# Tuning a minibinder against a TfoX domain protein

The starting design is a 70-residue, four-helix minibinder that lays its fourth helix against a TfoX N-terminal domain-containing protein from Actinomycetota. All structures and binding outcomes here are computed predictions, not measurements.

Target: MMPKVSEEAIAEYDAVAAGLESAGVVRGSMFGMPCLKTGKKVLAGMFGDAMTFKLPPEPREKALALPGVEAFDPGMGRPMKEWVVIPLTQSAVWPDYAAEALEYVAG

Starting design: MRISRRLRRLIRRFYRAERRGDEAAMRALAAAIDPEELTLDVVRQVFRELGNNDDLAAAYMVAYVKSQNQ

Predicted complex (target, then binder):
């Protein structure tokens, strides 16, 4: 079963989305998981109580140094290169990494 | 890369079911997919043929199918 997103995680996701609304970021959904989009591009998405972000090398390395942050592996035994998973316990950094992801995917 | 006609059809039907929010169809289609045949690259290729270039969307399908089949 896909991991469920708790009410607490939804609230933190909503705060991130609200903070980037003026920058043109809109809410979306994939497989019942809330995500953040700019134009047609997904920059971040919930995966259970964690949020995934598409990051360039430097912010990615910085995020991976935080407790509980890992490269995203959707169950293949090997991680995706550009996507990190930041757990709810680190949700205070979600707004900063969402902004980094937006800059990266918007180009 | 060679993707069987059956697997391609199942991925395409799954994609469409997800886009319309049809959870029952998603579960039935996921149960029909052999998780050993499903890789991120296979899903990405089929999704690209359908006009979807989101790596995350492809990753979520892989996670969905593997979570249904253990």
């Amino acid at each position: 079963m896909m991991p469920k997103v708790s009410e607490e995680a939804i609230a933190e996701y909503d705060a991130v989305a609200a903070g980037l609304e003026s920058a043109g970021v809109v809410r979306g959904s994939m497989f019942g998981m809330p995500c953040l989009k700019t134009g047609k591009k997904v920059l971040a998405g919930m995966f259970g109580d964690a949020m995934t972000f598409k990051l360039p090398p430097e912010p990615r390395e910085k995020a991976l140094a935080l407790p509980g942050v890992e490269a995203f592996d959707p169950g293949m035994g090997r991680p995706m290169k550009e996507w990190v998973v930041i757990p709810l316990t680190q949700s205070a950094v979600w707004p900063d990494y969402a902004a980094e992801a937006l800059e990266y995917v918007a180009g | 890369m060679r993707i069987s006609r059956r697997l391609r059809r199942l991925i395409r039907r799954f994609y469409r079911a997800e886009r319309r929010g049809d959870e029952a169809a998603m579960r039935a289609l996921a149960a029909a997919i052999d998780p050993e045949e499903l890789t991120l690259d296979v899903v990405r290729q089929v999704f690209r043929e359908l006009g979807n270039n989101d790596d995350l969307a492809a990753a979520y399908m892989v996670a969905y199918v593997k979570s249904q089949n253990q």

On binder helix 4, Tyr60 nestles among target methionines and phenylalanines and hydrogen-bonds to the target backbone at Gly45 and Met46. Binder Leu56 meets target Met30, Phe72 and Trp83, while binder Phe14, Glu18, Met26 and Tyr64 gather around target Phe31.

Each variant is made from, and compared with, the current lead, and only improvements carry forward. Residues belong to the binder unless marked as the target's.

## Variant 1

Q: What do F14Y and L40T do?

A: They are predicted to diminish binding sharply. Tyr14 still meets target Phe31, but on helix 3 the shorter, polar Thr40 loses target Met80, plausibly weakening a hydrophobic patch.

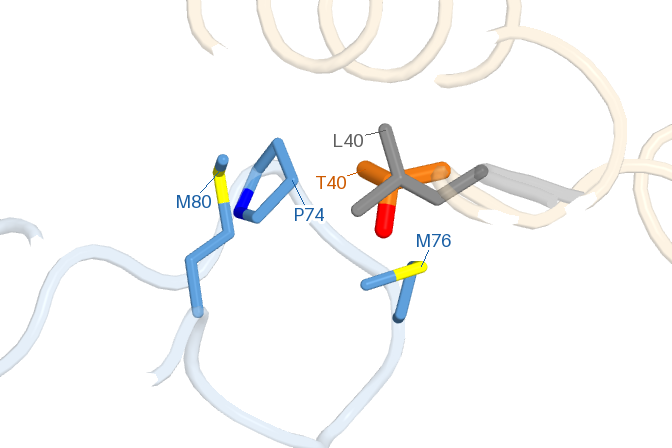
L40T beside target Pro74, Met76 and Met80, with the old side chain gray, the new one orange and target residues blue. The close-ups each come from a single predicted structure, whose polar contacts are dashed; a bond that most other predictions lack is treated as absent in the text.

## Variant 2

Q: How do F14L and M61L fare?

A: The pair is predicted to boost binding greatly, becoming the current lead. Leu14 on helix 1 retains target Phe31, and Leu61 on helix 4 settles against that ring, which methionine only grazed. The leucines may enclose it more snugly.

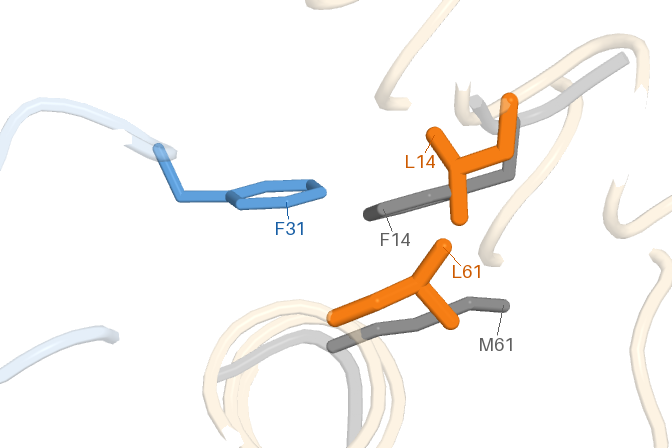
F14L and M61L around target Phe31.

## Variant 3

Q: What follows from E18F and A63S?

A: Predicted binding diminishes steeply. Phe18 cannot supply glutamate's hydrogen bond to the backbone of target Phe31, and Leu14 and Met26 leave that residue. Ser63 gains a backbone bond with target Pro74 but loses target Met2.

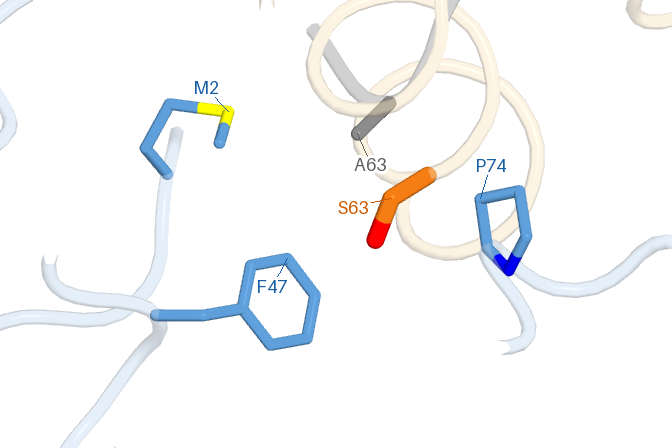
A63S near target Met2, Phe47 and Pro74.

## Variant 4

Q: What about E18K, R19K and Y64M?

A: They are predicted to diminish binding greatly. Lys18 reverses the charge and drops the hydrogen bond to target Phe31, a possible cause. Position 19 still has no lasting contact, and Met64 keeps tyrosine's partners.

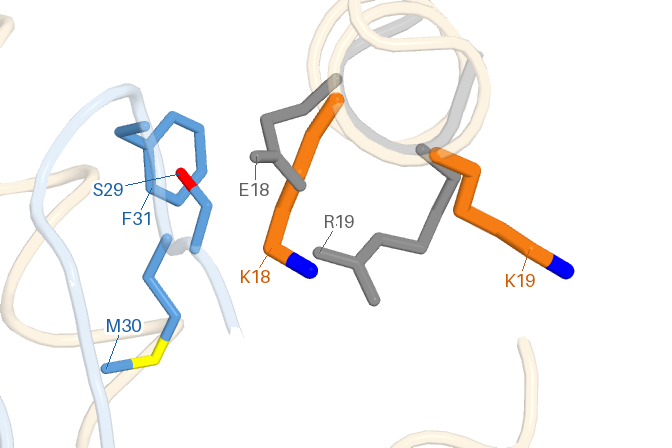
E18K and R19K beside target Ser29, Met30 and Phe31.

## Variant 5

Q: What happens with E18D, D54N and K66Q?

A: They are predicted to boost binding and carry forward. Asp18 preserves glutamate's contacts with target Met30 and Phe31, hydrogen bond included, using a shorter chain that may be easier to hold still. Asn54 loses a bond to target Val42 and Gln66 loosens from target Gly75, so contacts alone do not explain the gain.

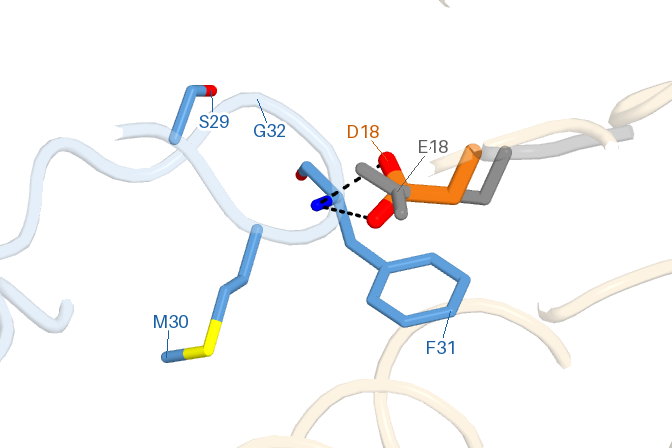
E18D beside target Ser29 through Gly32.

## Variant 6

Q: How do D18F and S67I compare?

A: Modelled binding is greatly diminished. Phe18 forfeits the hydrogen bond to target Phe31, while Ile67 touches target Pro3 but abandons the backbone pairing with target Met1. Hydrophobic bulk seems a poor replacement for these bonds.

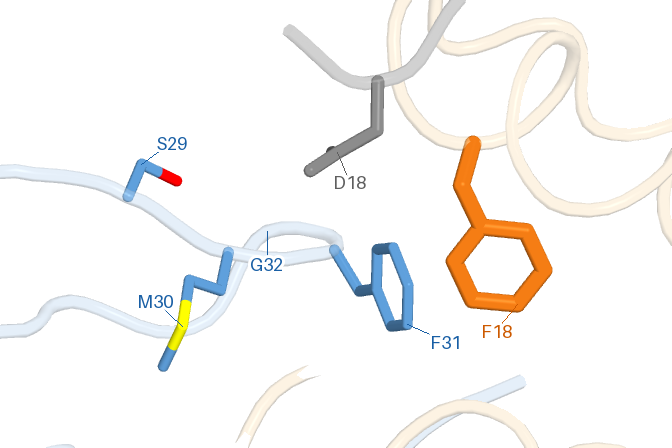
D18F beside target Ser29 through Gly32.

## Variant 7

Q: What comes of L56Y and Y64V?

A: They are predicted to diminish binding severely. Tyr56 hydrogen-bonds to target Gly45 and Thr52, but Tyr60 loses its own Gly45 bond and its contact with target Phe31. The tyrosines may compete for space. The smaller Val64 still reaches target Met2 and Phe31.

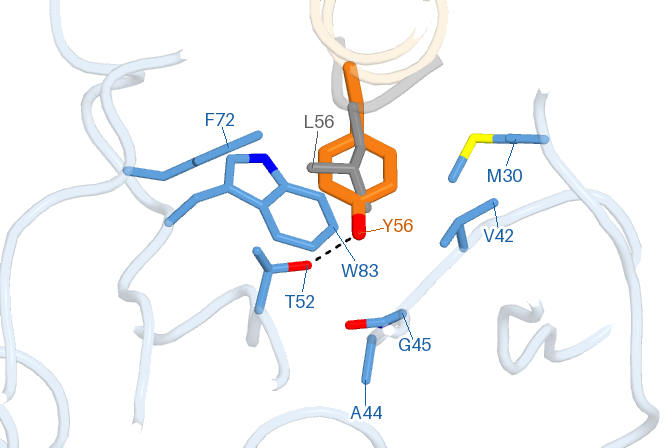
L56Y among target Met30, Gly45, Thr52 and Trp83.

## Variant 8

Q: What do N52L and S67R bring?

A: They are predicted to boost binding and join the current lead. Arg67, at the end of helix 4, keeps the backbone bond with target Met1 and extends along target Met2 and Pro3. That longer reach may explain the gain, though Leu52, in a loop without lasting target contact, could act indirectly.

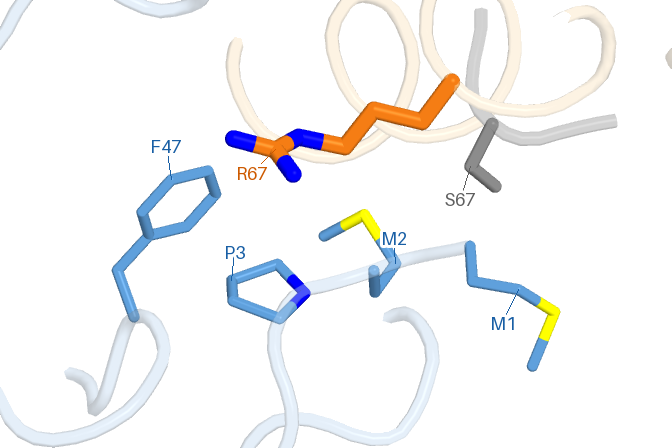
S67R beside target Met1, Met2, Pro3 and Phe47.

## Variant 9

Q: How does the design respond to D18S, R19Y and L40F?

A: Its predicted binding diminishes. Ser18 keeps the hydrogen bond but loses target Met30, and Tyr19 gives up arginine's bond to the backbone of target Ser29. Phe40 adds target Met76, apparently without compensating.

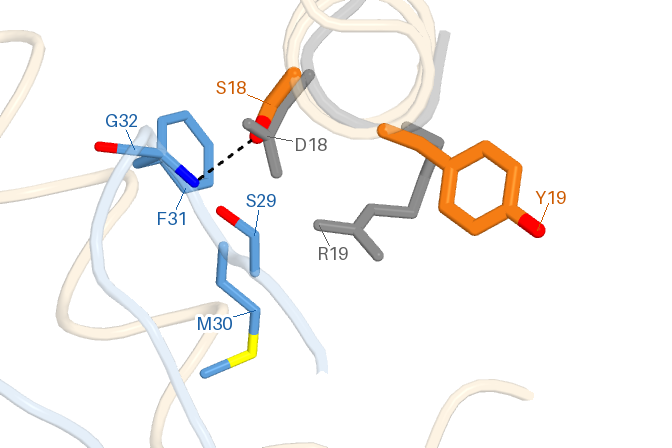
D18S and R19Y near target Ser29 through Gly32.

## Variant 10

Q: What is the effect of L14V and A57I?

A: They are expected to diminish binding sharply. Val14 retains target Phe31, and Ile57 presses on target Met30, which alanine only brushed. Asp18 loses target Met30 and Tyr60 loses target Phe31, suggesting crowding.

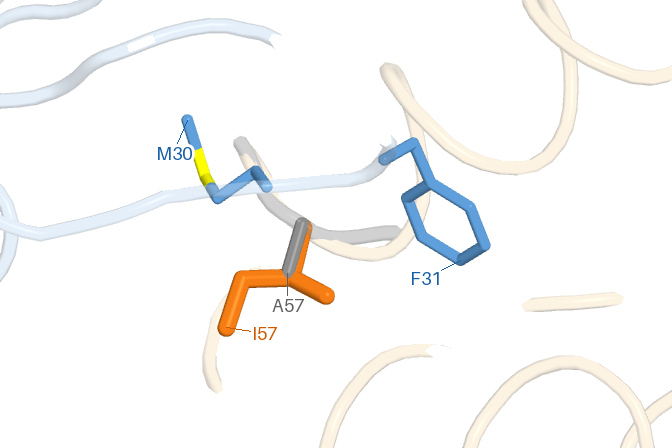
A57I next to target Met30 and Phe31.

## Variant 11

Q: Where do M26V, D41I and D55S take the design?

A: They are predicted to diminish binding. Ile41 on helix 3 replaces a salt bridge to target Arg78 with simple packing. Losing that charge pair may outweigh Ser55's new hydrogen bond to target Trp83. Val26 still touches target Phe31.

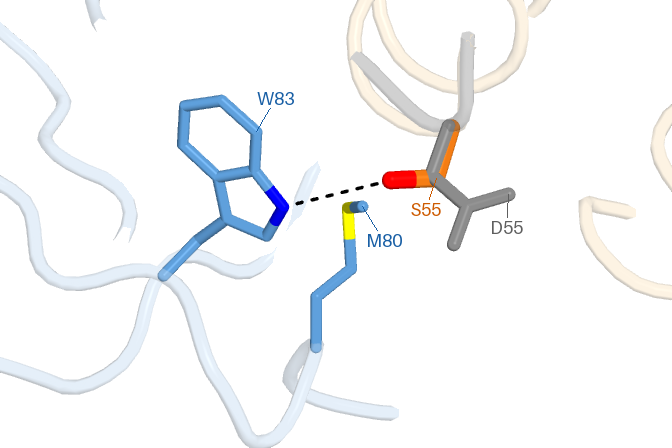
D55S near target Met80 and Trp83.

## Variant 12

Q: What about L56H with A57F?

A: Computed binding diminishes. His56 hydrogen-bonds to target Thr52 and Trp83 but leaves target Phe72. Phe57 covers target Met30 and Phe31, which lose Asp18 and Tyr60 respectively, again suggesting that bulk at 57 displaces useful contacts.

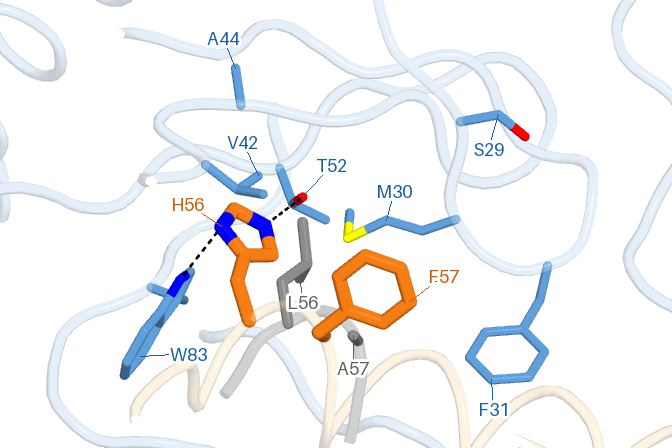
L56H and A57F among target Met30, Phe31, Thr52 and Trp83.

## Variant 13

Q: How do L61F and R67S fare?

A: The pair is predicted to diminish binding greatly. Phe61 meets target Phe31, but Leu14 and Tyr60 no longer do, perhaps displaced by the larger ring. Ser67 keeps a hydrogen bond to target Met1 but loses the backbone pairing and its reach to target Pro3.

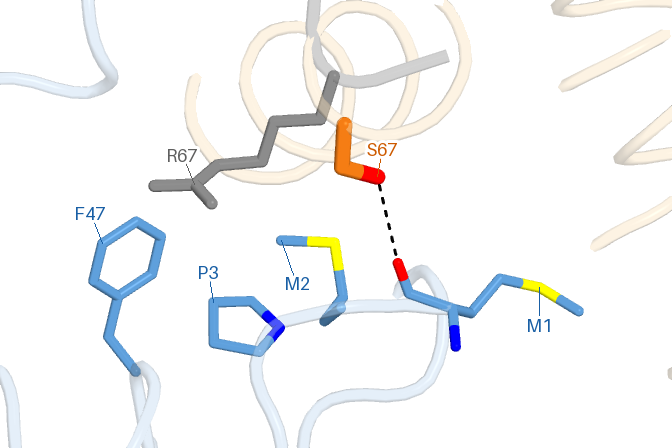
R67S beside target Met1, Met2, Pro3 and Phe47.

## Variant 14

Q: What results from D18M and L38W?

A: Predicted binding is sharply diminished, and the binder shifts on the target. Met18 lacks the hydrogen bond to target Phe31, and Leu14 and Met26 lose that residue, as they did alongside Phe18. The bond may help position helix 1. Trp38, in a loop, finds no stable target partner.

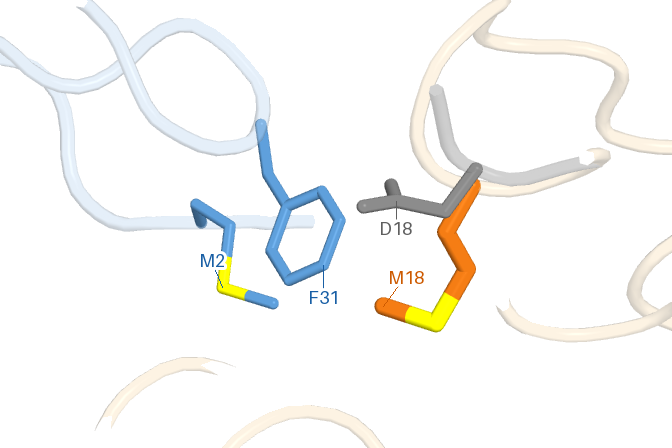
D18M near target Met2 and Phe31, with the old binder overlaid on the new pose.

## Variant 15

Q: What do N54M and A63S do?

A: They are predicted to diminish binding steeply. Met54 only skims target Met30. Ser63 again loses target Met2, and the bonds from Tyr60 to target Gly45 and Arg67 to target Met1 disappear. A hydroxyl may suit this nonpolar spot poorly.

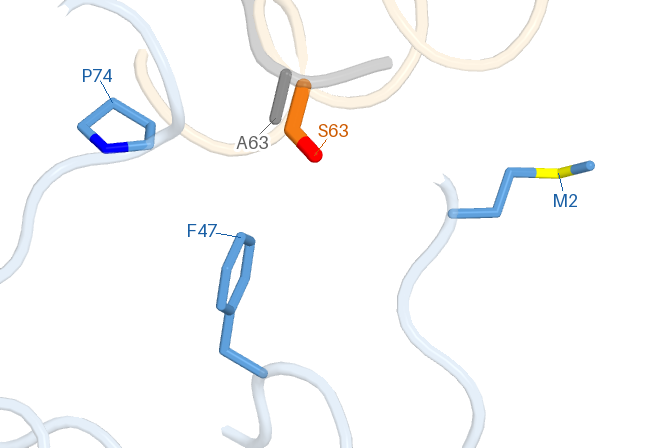
A63S near target Met2, Phe47 and Pro74.

## Variant 16

Q: What happens with D18N, D55W and L56N?

A: Modelled binding diminishes greatly. Asn18 keeps its hydrogen bond but loses target Met30, and Trp55 hardly reaches the target. Asn56 loses target Phe72, and its amide probably matches the oily surroundings less well than leucine.

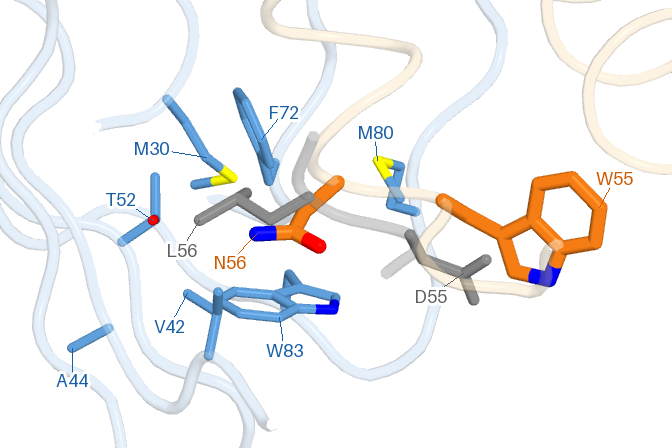
L56N and D55W among target Met30, Phe72, Met80 and Trp83.

## Variant 17

Q: How do L56I and A59Y compare?

A: They are predicted to diminish binding severely. Both touch more target residues, and Tyr59 bonds to the backbone of target Arg78. Yet Tyr60 loses target Met2 and Phe31, so the altered shapes may disturb how helix 4 sits.

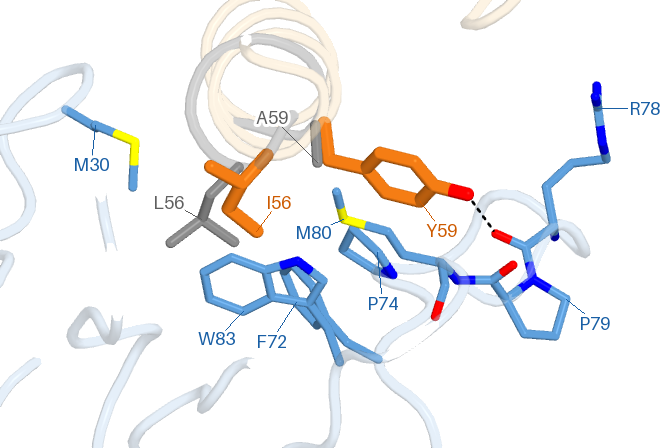
L56I and A59Y among target Phe72, Pro74, Arg78 and Met80.

## Variant 18

Q: What comes of D55Y and Y60S?

A: Expected binding is greatly diminished. Ser60 loses target Met2, Phe47 and Phe72 and both hydrogen bonds to the target backbone, presumably leaving a cavity that Tyr55's contact with target Met80 cannot offset.

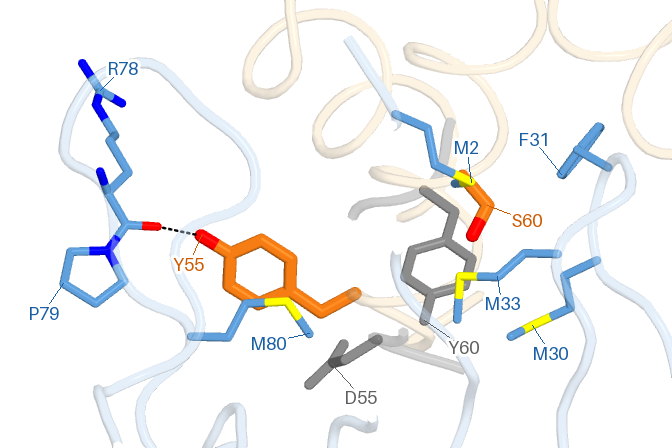
Y60S and D55Y near target Met2, Phe31, Met33 and Met80.

## What this target wants

The best design is variant 8, carrying F14L, E18D, N52L, D54N, M61L, K66Q and S67R. Together these substitutions are predicted to boost binding greatly over the start, with a confidently modelled interface.

Final design: MRISRRLRRLIRRLYRADRRGDEAAMRALAAAIDPEELTLDVVRQVFRELGLNNDLAAAYLVAYVQRQNQ

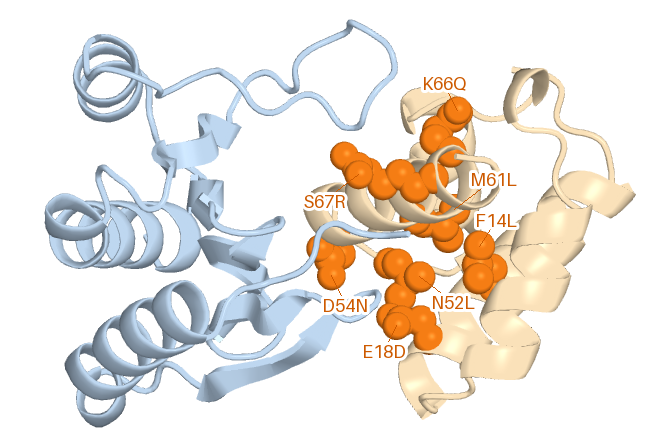
The final complex, with the target pale blue, the binder pale orange and side chains that differ from the start as orange spheres.

Substitutions always came in groups, so preferences at single positions are inferences. The predictions favor tyrosine at 60, which combines hydrophobic packing with bonds to the target backbone, supported by leucine at 56 and small alanines at 57, 59 and 63. Around target Phe31, they favor leucines at 14 and 61 and a short, hydrogen-bonding acid at 18. At the edges, they favor Arg19 by target Ser29, Leu40 on target Met80, Asp41 opposite target Arg78, and Arg67 along the target's N-terminus.

They disfavor hydrophobic or positive residues at 18, polar ones at 56 and 63, a small one at 60, and extra bulk on helix 4 that gains contacts at Tyr60's expense.